Student: The target is a YhcH/YjgK/YiaL family protein from Pasteurellaceae: MIFGHISNVNPNPYPQAIRLALEYLTKTDFDAMTPGRYSLKGDKIYVQVLDLETKPKAEYLPEIHRTFIDVQYLHAGTEIMAVSPDLGNNPVAIEYDPERDILYYAEVENEQELHCQPGNFAVFFPEDTHRAAIYDGSGKIRKIVVKIALSEIEESL

The starting nanobody, numbered sequentially, is: EVQLVESGGGVVQPGGSLRLSCAASGFTVYDNVMSWVRQAPGKGPEWVSRIIPKSDKTYYADSVKGRFTISRDNSKNTLYLQMNSLRPEDTALYYCARWDYELGRFLSSSQGTLVTVSS

Here is the predicted structure of the unmutated complex.
Amino acid sequence: MIFGHISNVNPNPYPQAIRLALEYLTKTDFDAMTPGRYSLKGDKIYVQVLDLETKPKAEYLPEIHRTFIDVQYLHAGTEIMAVSPDLGNNPVAIEYDPERDILYYAEVENEQELHCQPGNFAVFFPEDTHRAAIYDGSGKIRKIVVKIALSEIEESL
Amino acid sequence: EVQLVESGGGVVQPGGSLRLSCAASGFTVYDNVMSWVRQAPGKGPEWVSRIIPKSDKTYYADSVKGRFTISRDNSKNTLYLQMNSLRPEDTALYYCARWDYELGRFLSSSQGTLVTVSS
Repeated sequence: MIFGHISNVNPNPYPQAIRLALEYLTKTDFDAMTPGRYSLKGDKIYVQVLDLETKPKAEYLPEIHRTFIDVQYLHAGTEIMAVSPDLGNNPVAIEYDPERDILYYAEVENEQELHCQPGNFAVFFPEDTHRAAIYDGSGKIRKIVVKIALSEIEESL
Repeated sequence: EVQLVESGGGVVQPGGSLRLSCAASGFTVYDNVMSWVRQAPGKGPEWVSRIIPKSDKTYYADSVKGRFTISRDNSKNTLYLQMNSLRPEDTALYYCARWDYELGRFLSSSQGTLVTVSS
């Protein structure tokens, strides 16, 4: 996983698809956008603009994705993003849904909490269990999730 | 309309037992991830127990393992929490919750049922 702040990030070390996402997050006026789904590259890279209520951690299940990477960016408000490495031993709560590209775990061990302010972003790879939009002082947030198909970063040399 | 109504709370001495009920309407308990959550006075919500849809798989917080049992009765569309060997720290407002696949979180009623464990 990657954790940073959009105001101080060097995108050059990252794969091209992640660089595209970070540049998009830096340059876009999300105050001017309505909630919804926007495409950056067909179905391979797309953006979700989300207005959410934040809730206690107990209301969320840890999740993974198998075919997409999440670039989650907090635009307004505060939230906690919780993360734990997936070692393959977590009990499953909801089996993998290939239509939504999501599996939910019943529980995970050694979960770490990222206290996010506006401008914070996290990159979650398929091995990163996560749950987000957890209450941390703001009842409402605007966040952006850039979804990147794993095929866009798996390059032949 | 989805509704969850908790009952069975009360006052009990340490070491006692209670059985909580959660009557559900507007959806099928058997087909959904269901949880019990509690909120002690002055504290945030704490997950207690979870039951997996269409299975007998159950999960418990470490603080209640071996003392609490989650179950369901599909003919009554009702979720249960059997609480044994109750301790003062189990004092809380208890509520059940259903996983909402579109929102990606648990939804609960605002009511709950109060359990007080006092000597």

Tutor: All structures and binding effects here are computed predictions rather than measurements.

Student: What about methionine in place of the binder's Trp99, tyrosine in place of Glu102 and asparagine in place of Phe106? On the target, Trp99 lies against Tyr60, Leu61, Ile94 and Tyr104, Glu102 grazes Arg100, and Phe106 rests on Glu59 and Leu61.

Tutor: This variant is predicted to bind far more weakly than the start. It has no reliable modelled placement, and no single mutation can be blamed.

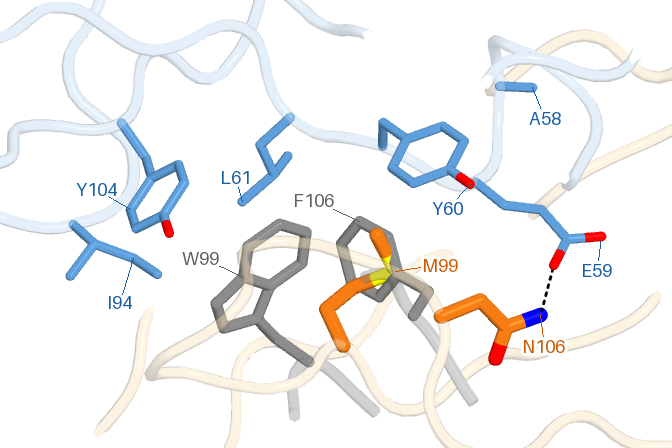
Methionine and asparagine in place of Trp99 and Phe106, near target Glu59, Leu61 and Tyr104, with old side chains gray, new ones orange and target residues blue. Throughout, dashed lines are the polar contacts of just the one model drawn; the text follows the consensus of the predictions, so the two can differ.

Student: And glycine in place of Phe106 alone? Besides its ring contacts, Phe106 shares a backbone hydrogen bond with target Glu59.

Tutor: Predicted affinity decreases sharply. The hydrogen bond survives and binder Trp47 gains contact with target Ala58, but the ring's packing is gone, which probably explains the loss.

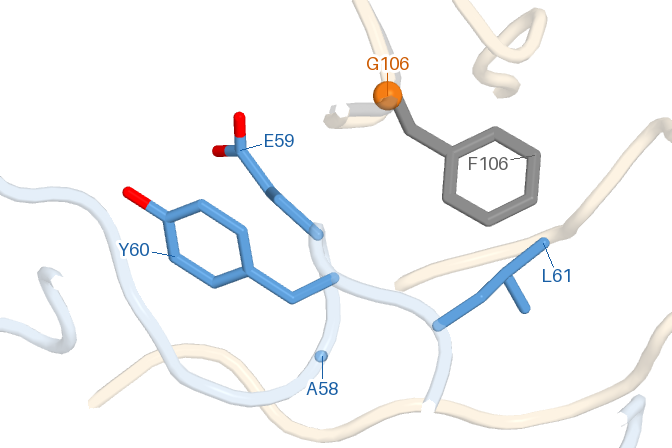
Glycine in place of Phe106, beside target Glu59 and Leu61.

Student: Binder Tyr59 lies against target Pro91 and Ala106. What does lysine in its place do?

Tutor: It makes a much poorer predicted binder. Lysine only brushes those residues, suggesting that this nonpolar patch suits a broad ring better than a flexible, charged chain.

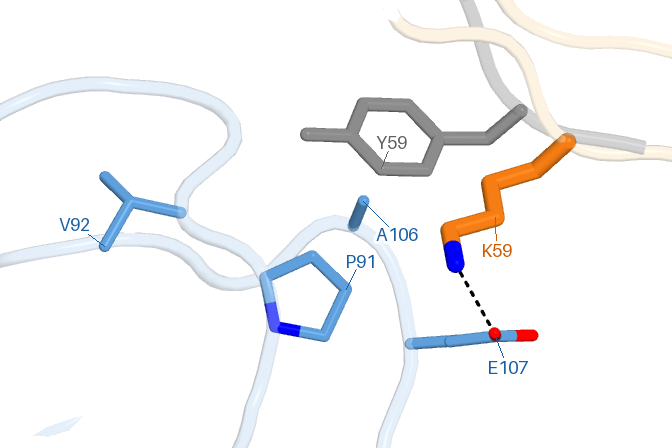
Lysine in place of Tyr59, near target Pro91 and Ala106.

Student: How about histidine in place of Tyr101, which touches target Ile94 and makes a backbone hydrogen bond to target Arg100?

Tutor: That variant is predicted to bind more tightly and becomes the working design. The smaller residue keeps both interactions, so the contacts don't explain the gain.

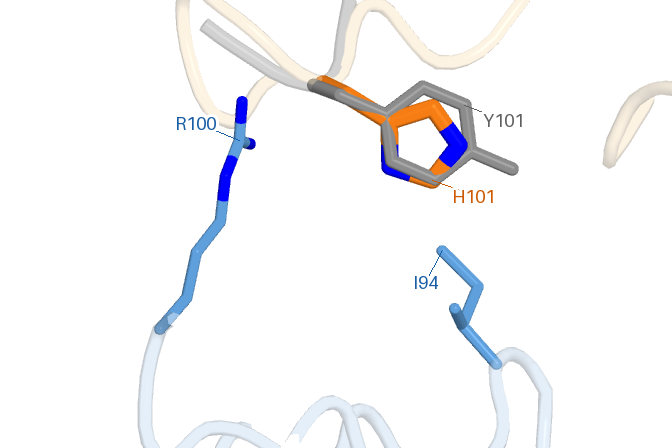
Histidine in place of Tyr101, with target Ile94 and Arg100.

Student: What happens with arginine in place of Phe106, the ring against target Glu59 and Leu61?

Tutor: It is predicted to be very damaging, and the binding arrangement becomes uncertain. A positive charge might seem to suit Glu59, but it apparently cannot substitute for the ring.

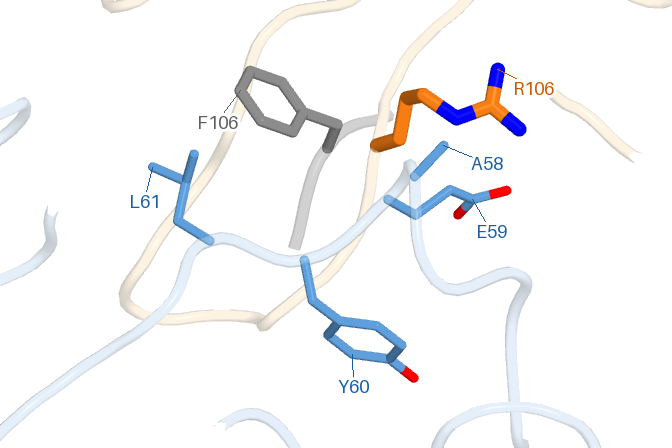
Arginine in place of Phe106, overlaid on the earlier design's pose near target Glu59 and Leu61.

Student: And lysine in place of Arg105? The arginine contacts target Lys55, Glu59 and Tyr60, forming a salt bridge with Glu59 despite Lys55's nearby positive charge.

Tutor: Predicted affinity decreases greatly. Lysine keeps only the Tyr60 contact. Charge alone seems insufficient, and arginine's reach and flat tip probably matter.

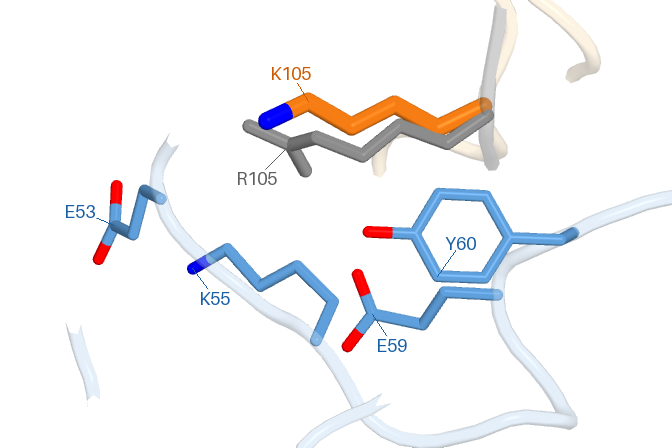
Lysine in place of Arg105, near target Lys55, Glu59 and Tyr60.

Student: Take tryptophan in place of Arg50, aspartate in place of Glu102 and tyrosine in place of Arg105. Arg50 touches target Leu61 and hydrogen-bonds to target Ala106's backbone. In the working design, Glu102 and Arg105 form salt bridges with target Arg100 and Glu59, respectively.

Tutor: Together they give a far poorer predicted binder. Aspartate keeps its bridge and both rings find packing, but the Ala106 hydrogen bond and Glu59 bridge disappear, as does binder His101's bond to Arg100. These polar losses may be responsible, though their effects can't be separated.

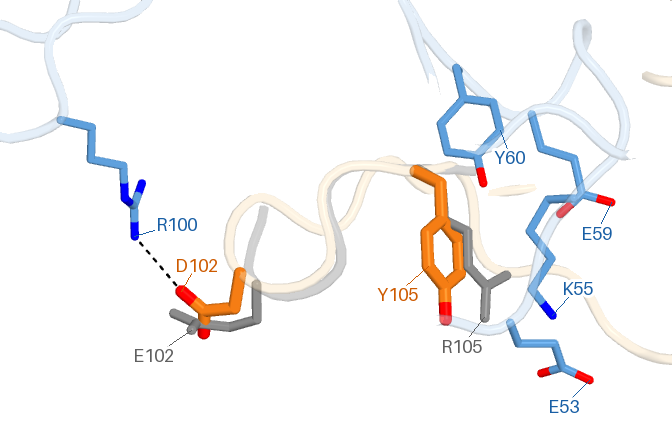
Tyrosine and aspartate in place of Arg105 and Glu102, with target Lys55, Glu59, Tyr60 and Arg100.

Student: What of glutamate in place of Leu103, which has no lasting contact with the target?

Tutor: Predicted affinity increases, so this mutation joins His101 in the working design. Glutamate makes no stable contact either, leaving the reason unclear.

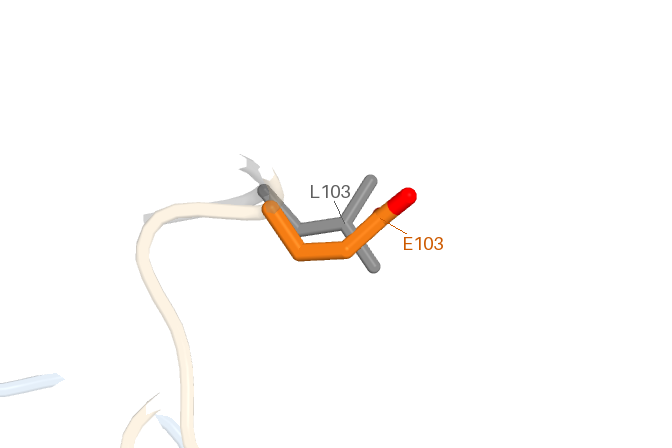
Glutamate in place of Leu103, with no target residue near enough to draw.

Student: How does aspartate in place of Arg50 fare, given arginine's contacts with target Leu61 and the Ala106 backbone?

Tutor: The variant is predicted to bind much more weakly. Aspartate hardly reaches either residue. It is likely too short, and its side chain cannot donate the hydrogen bond that arginine supplies.

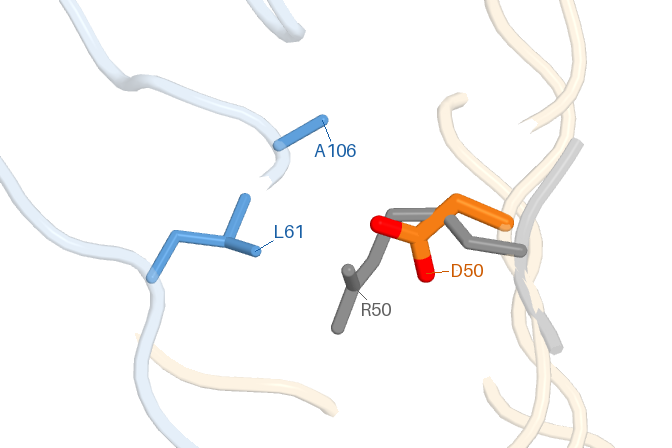
Aspartate in place of Arg50, near target Leu61 and Ala106.

Student: And methionine in place of Phe106, where the ring meets target Glu59 and Leu61?

Tutor: That is predicted to be severely damaging, with no dependable arrangement of the complex. Methionine is hydrophobic too, so the ring's shape and rigidity may be what counts.

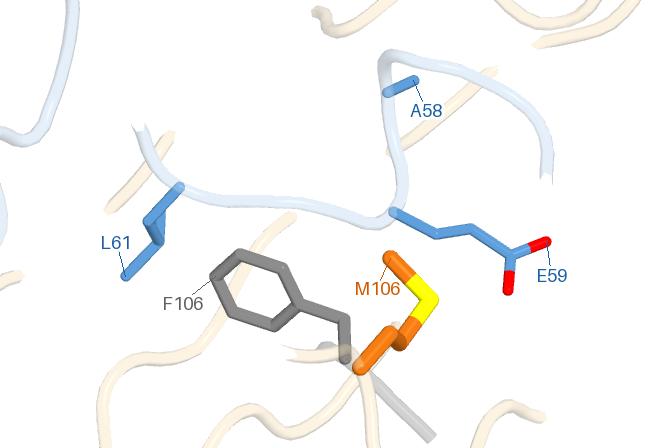
Methionine in place of Phe106, beside target Ala58, Glu59 and Leu61.

Student: Consider tyrosine in place of Asn32, leucine in place of Ile52 and alanine in place of Pro53. Asn32 has no regular target partner, Ile52 sits against target Ala93, and Pro53 skims it.

Tutor: The combination is predicted to be advantageous, and all three enter the working design. Leu52 still meets Ala93, while Tyr32 and Ala53 make no persistent contact. The binder's loops may settle more favorably, but the contacts show no cause, and no mutation earns individual credit.

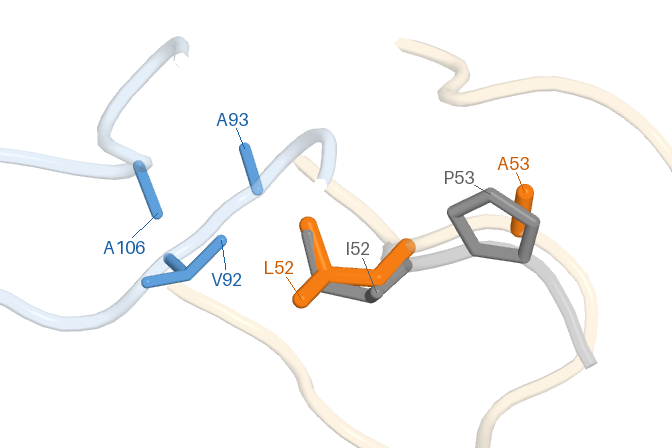
Leucine and alanine in place of Ile52 and Pro53, near target Val92 and Ala93.

Student: What about alanine in place of Arg105, the salt-bridge partner of target Glu59?

Tutor: Predicted affinity decreases steeply. Alanine still touches target Lys55 and Tyr60 but loses Glu59. Lysine and tyrosine lose it too, which points to the bridge as important.

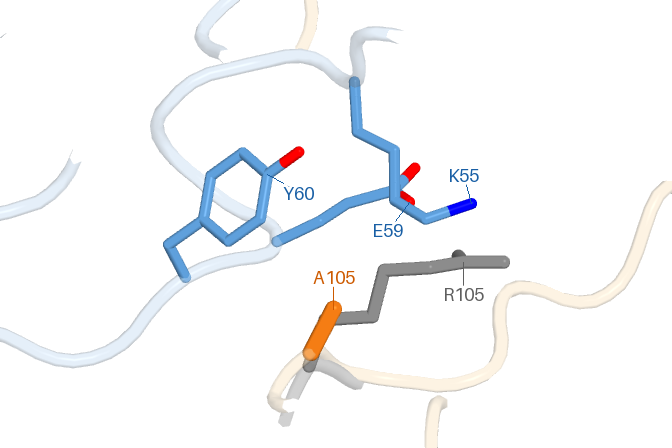
Alanine in place of Arg105, with target Lys55, Glu59 and Tyr60.

Student: And phenylalanine in place of Trp99, which spans target Tyr60, Leu61, Ile94 and Tyr104?

Tutor: It is a poorer predicted binder. Phenylalanine loses Tyr60 while keeping the others, so tryptophan's larger ring system probably covers this hydrophobic patch better.

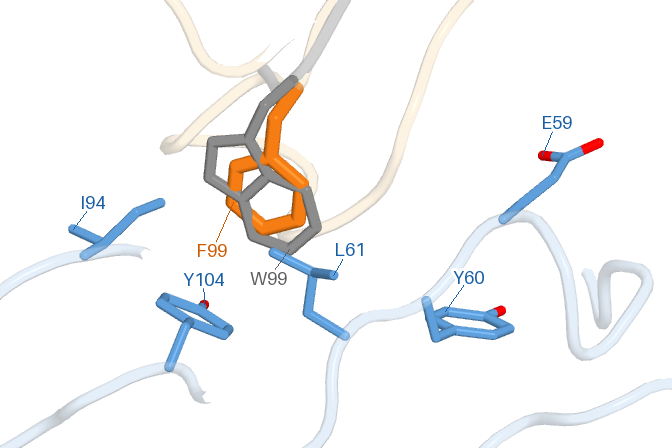
Phenylalanine in place of Trp99, among target Tyr60, Leu61, Ile94 and Tyr104.

Student: What does isoleucine in place of Thr28 do? The threonine makes no consistent target contact.

Tutor: Predicted affinity is essentially unchanged, plausibly because isoleucine doesn't engage the target either. The working design keeps threonine.

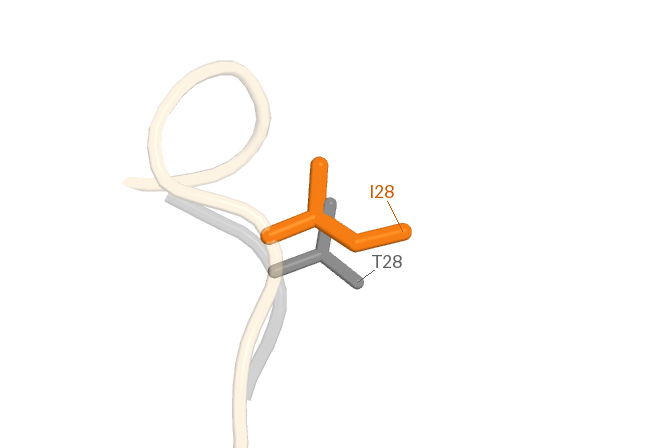
Isoleucine in place of Thr28, with no target residue close enough to show.

Student: And glycine in place of Glu102, which now only grazes target Arg100?

Tutor: It is predicted to be tolerated, with about the same affinity. Glycine gives up that faint contact, suggesting it contributes little. Glu102 stays.

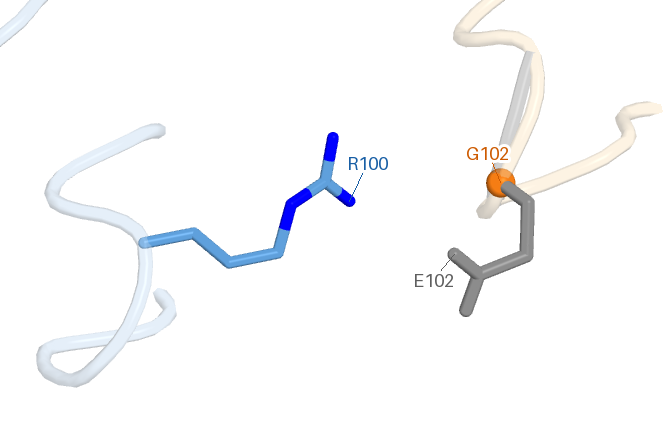
Glycine in place of Glu102, near target Arg100.

Student: Which design comes out best overall?

Tutor: The one carrying Tyr32, Leu52, Ala53, His101 and Glu103, which is predicted to bind far more tightly than the start: EVQLVESGGGVVQPGGSLRLSCAASGFTVYDYVMSWVRQAPGKGPEWVSRILAKSDKTYYADSVKGRFTISRDNSKNTLYLQMNSLRPEDTALYYCARWDHEEGRFLSSSQGTLVTVSS

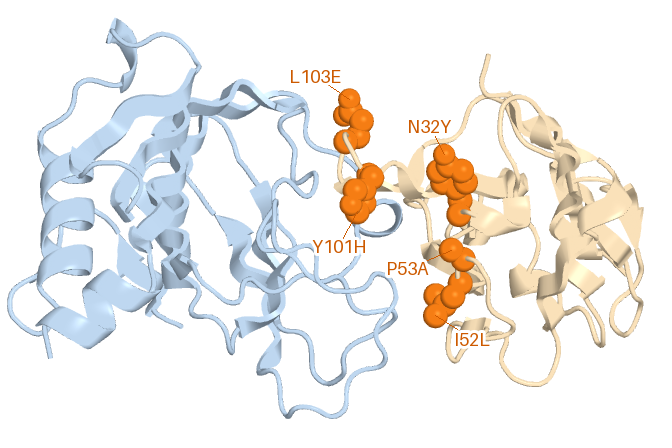
The whole final complex, with the target pale blue, the binder pale orange and side chains that differ from the start as orange spheres.

Student: So what does this target want from a binder?

Tutor: The predictions favor aromatic packing: Trp99 across the target's hydrophobic patch around Leu61 and Ile94, Phe106 against target Glu59 and Leu61, and Tyr59 on target Pro91 and Ala106. They also favor long hydrogen-bond donors, with Arg50 reaching target Ala106's backbone and Arg105 pairing with target Glu59. Histidine is preferred to tyrosine at binder position 101, beside target Arg100, and glutamate to leucine at 103, while positions 28 and 102 look more permissive. They argue against shrinking the rings at 59, 99 and 106 or replacing either arginine, even by a swap as mild as lysine in place of Arg105.